# Mutating a minibinder against an McrBC restriction component

The target was the McrBC 5-methylcytosine restriction system component from Candidatus Nitrosocosmicus franklandus.

Target sequence: MFIDYLNQTLKKRDSVKNDFNRHIDEEQRTLIRPDIIVKKKGIIVLILDTKYKTSIKDDDLNQMWIYCISLNVSTGILVYPQYFEAPFSRTLLSSRYKILLKNIDLTGNTFEEFKEKCKTFVDDVERCIMELFL

Starting binder, the first template: GEKEVIAASFNARAAAEFAAAMREELRRRERESEDEDGIVVYSSAFAETEEEFFRRNPSSPPDSSPFLPRLLHLVLAVAVAYALRERRRRR

Modelled complex:
């Protein structure tokens, strides 16, 4: 119901199945499955991936690099739950790729608490998206 | 362990309620906006229904289930979609 509604709204323009599972080799033996893909006018402009762990690992960065290269996307965001006492945002640059490391505060006991914490994170994501097109 | 630390700080019911409320707001805003230049968000967390998502482990200990990672994924996807719809409206 809720998930079905969001799927209909979010994939009105493109198929979810094709965007979630992508072979990266000609023999079609290696799949990638990014958690979240953002498209604008049919073009993938941003990739986000969640990491349910307390520390940043090199494998996380390598996986995001592979996503960006394979899908021809210049920006990726890795999102971690906030256990660190402060929010963080970090930008890793290569010649053509920008990988952002962000956390999101999942603590909260009410809808309003969650709304406020998610709004702060969302404002950061919105700024990243604005920079992609302005 | 690590998943236990995450689960201790994560309120899955409040997060699920937030996601549901944002879904309804997105539906309402879709009726108000017909922007063809809209940004579309795709997420593998949307491949299952709400009932399936919450039925799998509604009462299980947090460290015994993939439920919390998928809920984190869902919350993020909804938050991103909501933010992009808000931004389009301001322009």
């Amino acid at each position: 119901m809720f998930i079905d509604y969001l799927n209909q709204t979010l994939k009105k323009r493109d198929s979810v199945k094709n965007d979630f599972n992508r072979h990266i080799d000609e023999e079609q033996r290696t799949l990638i499955r990014p958690d979240i893909i953002v498209k604008k006018k049919g073009i993938i402009v941003l990739i986000l991936d969640t990491k349910y762990k307390t520390s940043i690992k090199d494998d996380d960065l390598n996986q995001m690099w592979i996503y960006c290269i394979s899908l021809n996307v210049s920006t990726g965001i890795l999102v971690y739950p906030q256990y660190f006492e402060a929010p963080f945002s970090r930008t890793l640059l290569s010649s053509r790729y920008k990988i952002l490391l962000k956390n999101i505060d999942l603590t909260g006991n009410t809808f309003e608490e969650f709304k406020e914490k998610c709004k702060t994170f969302v404002d950061d994501v919105e700024r990243c998206i604005m920079e992609l097109f302005l | 362990g690590e998943k236990e630390v995450i689960a201790a700080s994560f309120n899955a019911r409040a997060a699920a309620e937030f996601a549901a409320a944002m879904r309804e707001e997105l539906r309402r805003r879709e009726r108000e906006s017909e922007d063809e230049d809209g940004i579309v968000v795709y997420s593998s967390a949307f491949a299952e229904t709400e009932e399936e998502f919450f039925r799998r482990n509604p009462s299980s200990p947090p460290d015994s289930s993939p439920f919390l990672p998928r809920l984190l994924h869902l919350v993020l996807a909804v938050a991103v979609a909501y933010a992009l719809r808000e931004r389009r409206r301001r322009r």

All structures and binding changes described here were computed, not observed in experiments.

## V to M at position 80, R to Y at position 90

This variant roughly matched the template in predicted affinity and was set aside. The binder's M80 added the target's V125 to an existing contact with L48, while Y90 lost the arginine's salt bridge to the target's E126. The pose also shifted, making either mutation hard to judge.

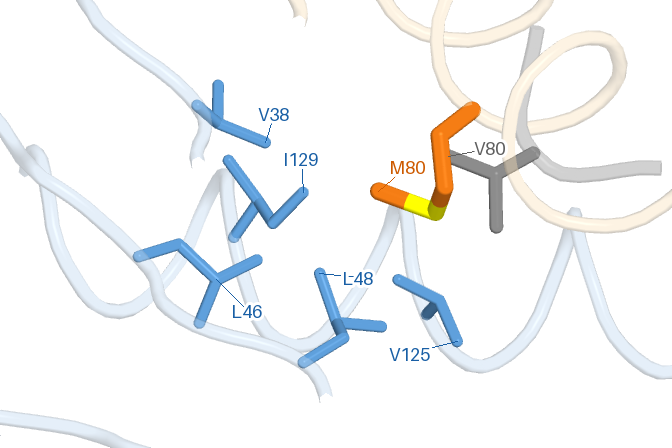
V to M at position 80 near target L48 and V125, with the old side chain gray, the new one orange and the target's residues blue. In every panel, a dashed line is a polar contact in that particular model; the discussion ignores those that don't recur across predictions.

## Y to E at position 42

This mutation made the binder bind better in the model, and the variant became the template. On the binder's strand, tyrosine had lain against the target's D14, F20 and K39. Glutamate kept the backbone hydrogen bond to I37 and formed salt bridges with R22 and K39, suggesting that this basic patch suited a negative charge.

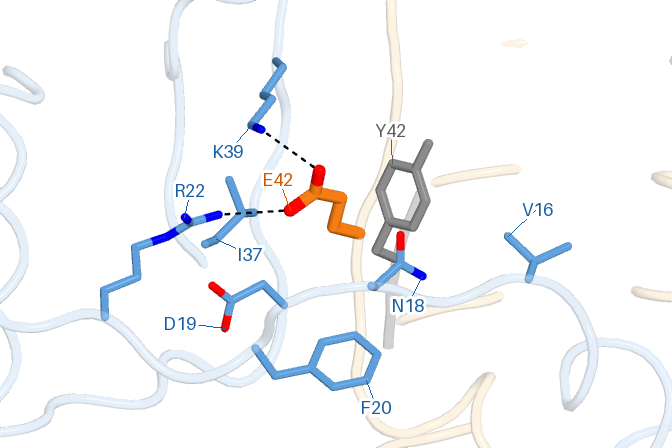
Y to E at position 42, with target F20, R22, I37 and K39.

## I to L at position 6, L to F at position 72

Predicted binding improved after these mutations, and both were carried forward. The binder's L6 still touched the target's Y52, K53 and T54 but let go of P81 and Y83. On the binder's fourth helix, F72 kept the leucine's contacts and added the target's V79, Y80 and I104. The ring plausibly filled this hydrophobic site more fully, although it was not tested alone.

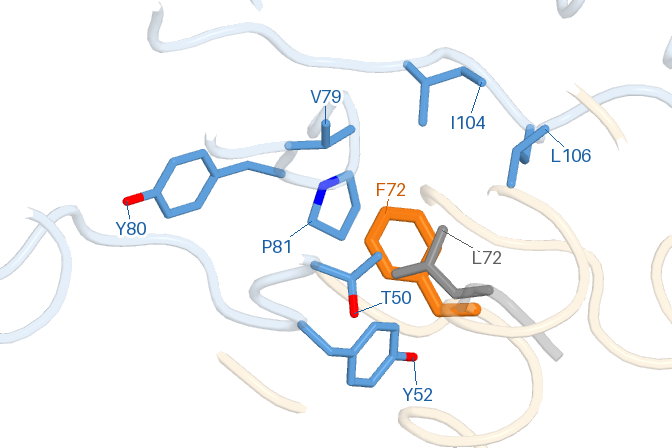
L to F at position 72 among target T50, Y52, V79, Y80, P81, I104 and L106.

## D to P at position 37, L to F at position 68

Modelled binding held about level, and the template stayed. The binder's loop residue D37 had only grazed the target's K40 and K41, and proline made no lasting contact. F68, like leucine, touched only the target's Y52, so the larger side chain found no new partner.

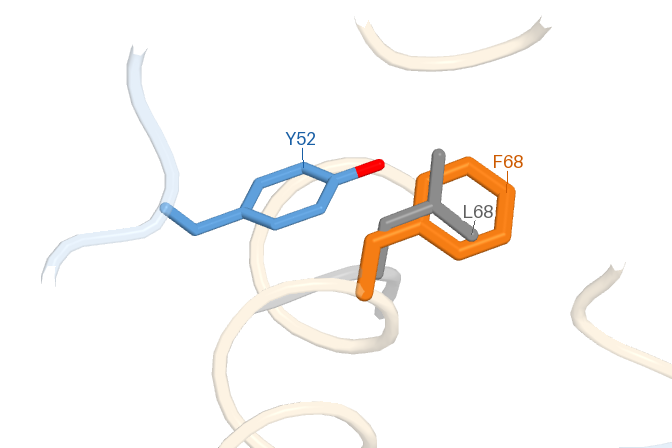
L to F at position 68 beside target Y52.

## S to A at position 43, F to M at position 72

When these mutations entered the binder, predicted affinity fell sharply, and they were dropped. The model could not place the variant reliably. The template's S43 had hydrogen-bonded to the backbone of the target's D35, and F72 had filled the site around V79 and I104. Losing the hydroxyl, the ring or both could have been responsible.

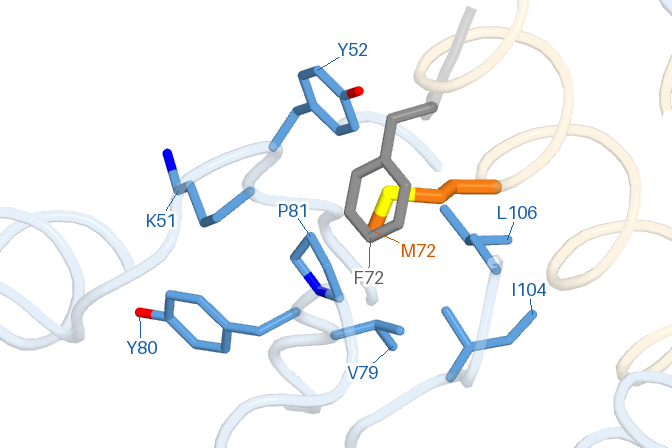
F to M at position 72, with target Y52, V79, P81, I104 and L106.

## V to W at position 41, E to N at position 42

This variant showed a large loss in predicted affinity, with an uncertain pose, and was discarded. Asparagine removed the charge that had paired with the target's K39. Tryptophan added bulk where valine had just brushed the target's I36 to V38, possibly disturbing the pairing of the two strands.

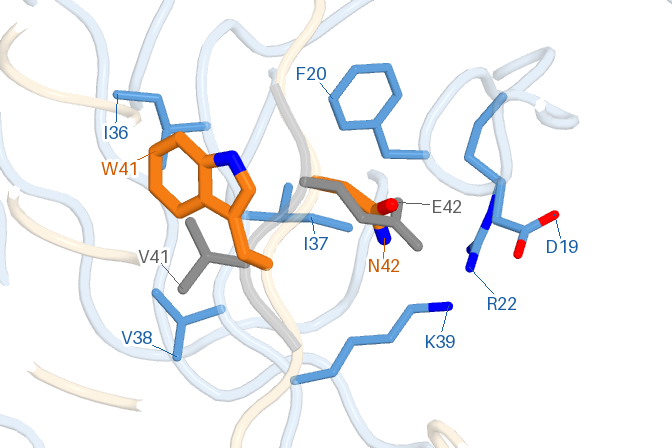
V to W at position 41 and E to N at position 42, along target I36 to K39.

## F to M at position 10, A to L at position 14, S to L at position 65

Together these made the binder bind better in the model and gave the next template. The binder's M10 kept the target's Y52 and L106 as partners, and position 65 had no stable contact before or after. L14 reached beyond the target's N109 and F114 to T110 and F111. That added burial was a plausible cause, but no variant isolated it.

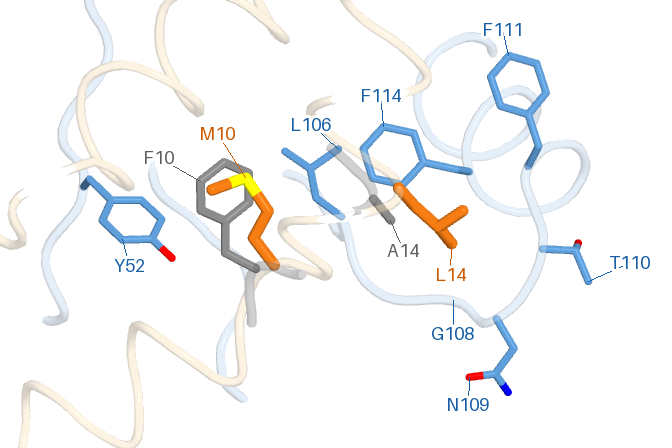
F to M at position 10 and A to L at position 14, with target Y52, L106, F111 and F114.

## V to L at position 80

Predicted binding remained comparable after this mutation, and it was not adopted. Valine had only skimmed the target's V38 and V122, whereas leucine settled against I36, L48, V122 and V125. Broader hydrophobic contact did not by itself bring a gain.

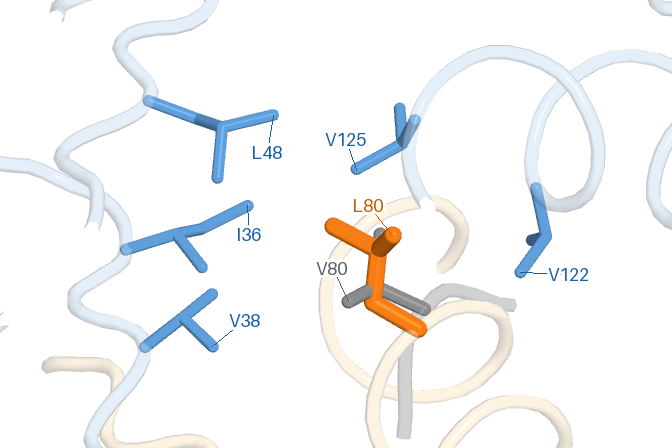
V to L at position 80 among target I36, V38, L48, V122 and V125.

## L to F at position 6, V to N at position 75

Modelled binding worsened greatly, so the template stayed. The pose moved, and the binder's F6 retained only a faint contact with the target's Y52, losing K53, T54 and a backbone hydrogen bond. N75 lost the target's L106 and left a polar amide against F114. Either mismatch might have displaced the binder.

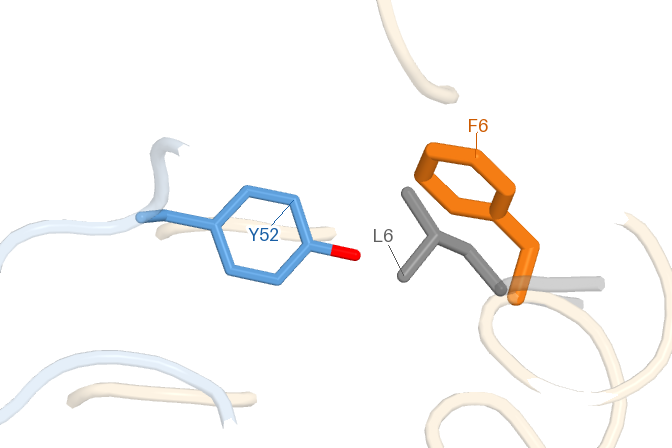
L to F at position 6 near target Y52, with the old binder laid onto the new pose.

## M to I at position 10, P to A at position 69

With these mutations in the binder, predicted affinity held, and neither was kept. The binder's I10 still touched the target's Y52 and L106, and A69 still touched Y52. Both positions appeared to tolerate a nonpolar substitute.

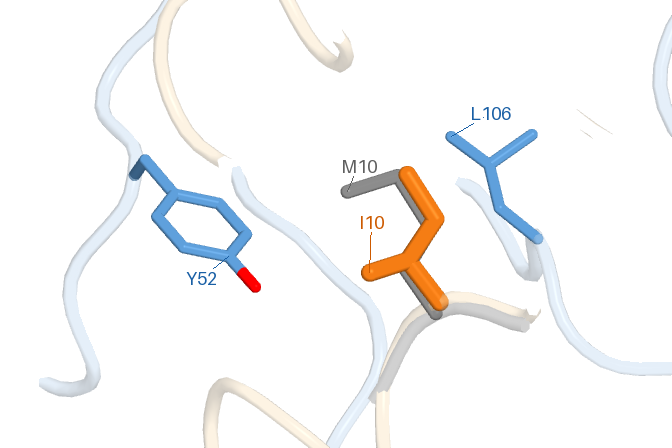
M to I at position 10, with target Y52 and L106.

## L to Y at position 6

This variant lost predicted affinity and was rejected. Tyrosine kept the backbone hydrogen bond and packing with the target's Y52 but lost K53 and T54, and the binder's nearby E2 also released T54. As with phenylalanine, a ring seemed to fit this stretch less well than leucine.

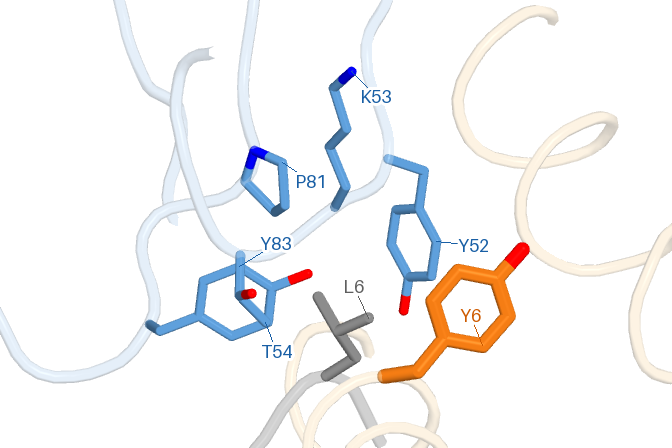
L to Y at position 6, with target Y52, K53, T54, P81 and Y83.

## F to K at position 18, E to D at position 42, Y to M at position 82

These made the binder bind far worse in the model, left no trustworthy pose, and were dropped. The binder's F18 had rested on the target's F111, F114, K115 and C118, a largely nonpolar surface probably ill-suited to lysine. D42 kept its charge but had less reach toward the target's K39. The binder's Y82 had made no consistent contact. Their separate effects remained unknown.

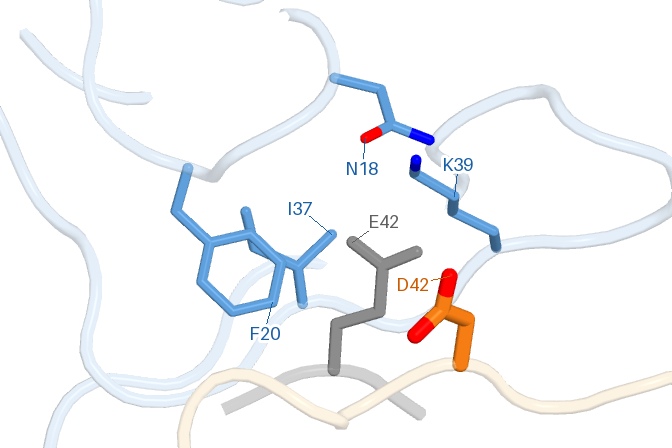
E to D at position 42 near target I37 and K39, with the variant laid onto the earlier design's pose.

## A to Q at position 77, L to M at position 84

Predicted binding deteriorated steeply, and the template was retained. The binder's A77 had sat against the target's I36, and L84 against V38 and E126. Glutamine may have been too large or polar for its spot, but without a dependable pose, methionine could not be cleared.

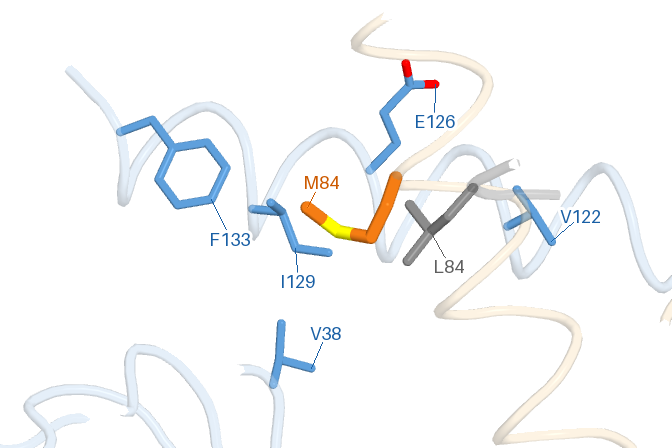
L to M at position 84, with target V38, V122, E126 and I129.

## S to V at position 43, H to R at position 73, L to D at position 76

Modelled binding worsened drastically, with no convincing pose, and all three were discarded. The binder's S43 and H73 had both hydrogen-bonded to the backbone of the target's D35. L76 had nestled among the target's T50, V79, I104 and F121, where burying aspartate would probably be costly, though any of the three could have contributed.

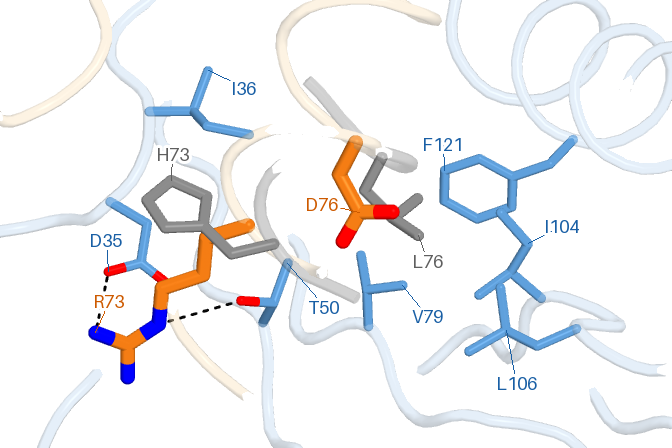
H to R at position 73 and L to D at position 76, with target D35, T50, V79, I104 and F121.

## I to L at position 39, A to E at position 83

When these entered the binder, predicted affinity rose, and the variant became the template. Isoleucine had only grazed the target's V38 to K40, while leucine packed against V38, K40 and I129. The binder's E83 kept the target's V122 and added K119, though without a salt bridge, and the binder's R87 also gained contacts with both. Better packing at either site might have explained the gain.

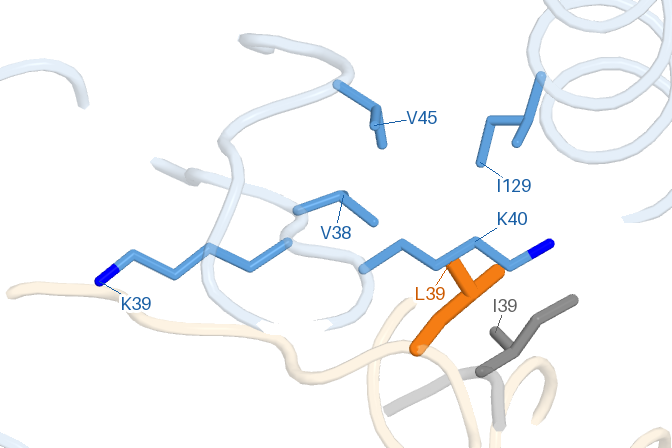
I to L at position 39, with target V38, K40 and I129.

## L to Q at position 68, P to A at position 69, V to L at position 80

This variant gained predicted affinity, and all three mutations were kept. The binder's Q68 and A69 touched the target's Y52 as their predecessors had, and L80 again reached I36, L48, V122 and V125. Earlier variants carrying A69 or L80 had been neutral, but Q68 was never tested alone, and the contacts did not explain the difference.

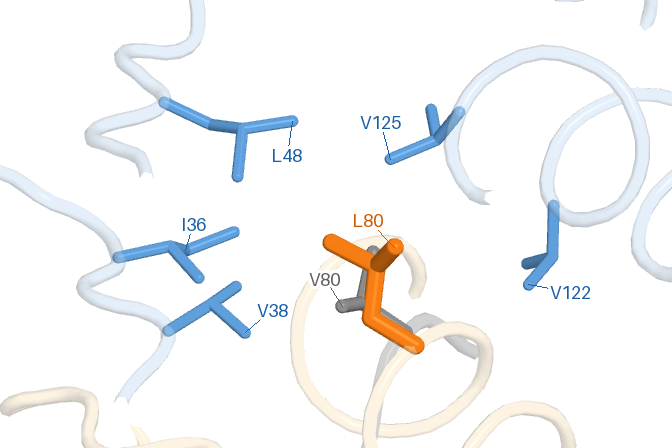
V to L at position 80, with target I36, L48, V122 and V125.

## The final design

That last template was the best overall, predicted to bind far better than the starting binder, with a confidently modelled interface.

Final sequence: GEKEVLAASMNARLAAEFAAAMREELRRRERESEDEDGLVVESSAFAETEEEFFRRNPSSPPDSLPFQARLFHLVLAVALAYELRERRRRR

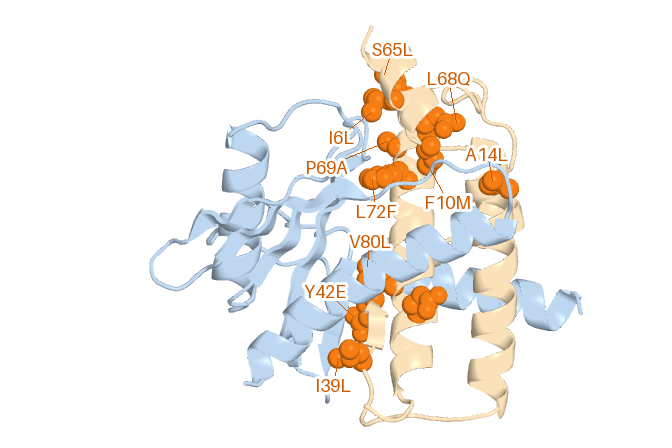
The final complex, with the target pale blue, the binder pale orange and side chains that differ from the start as orange spheres.

## What the target wants from a binder

The predictions favored a hydrophobic core on the binder's fourth helix: aromatic F72 against the target's Y52, V79 and I104, L76 against F121, and small A77 against I36. They also favored nonpolar L14 and F18 over the target's F111 and F114, and L39 near I129. Positions 10 and 80 accepted several nonpolar side chains.

The clearest single-mutation lessons were glutamate at binder position 42, facing the target's K39, and leucine rather than tyrosine at position 6, beside Y52 to T54. The favored designs also kept S43 and H73 hydrogen-bonded to the backbone of the target's D35.

The predictions argued against rings at position 6. More tentatively, since these mutations came in groups, they argued against polar or charged residues at 18, 75, 76 and 77, bulk at 41, and shortening or neutralizing E42.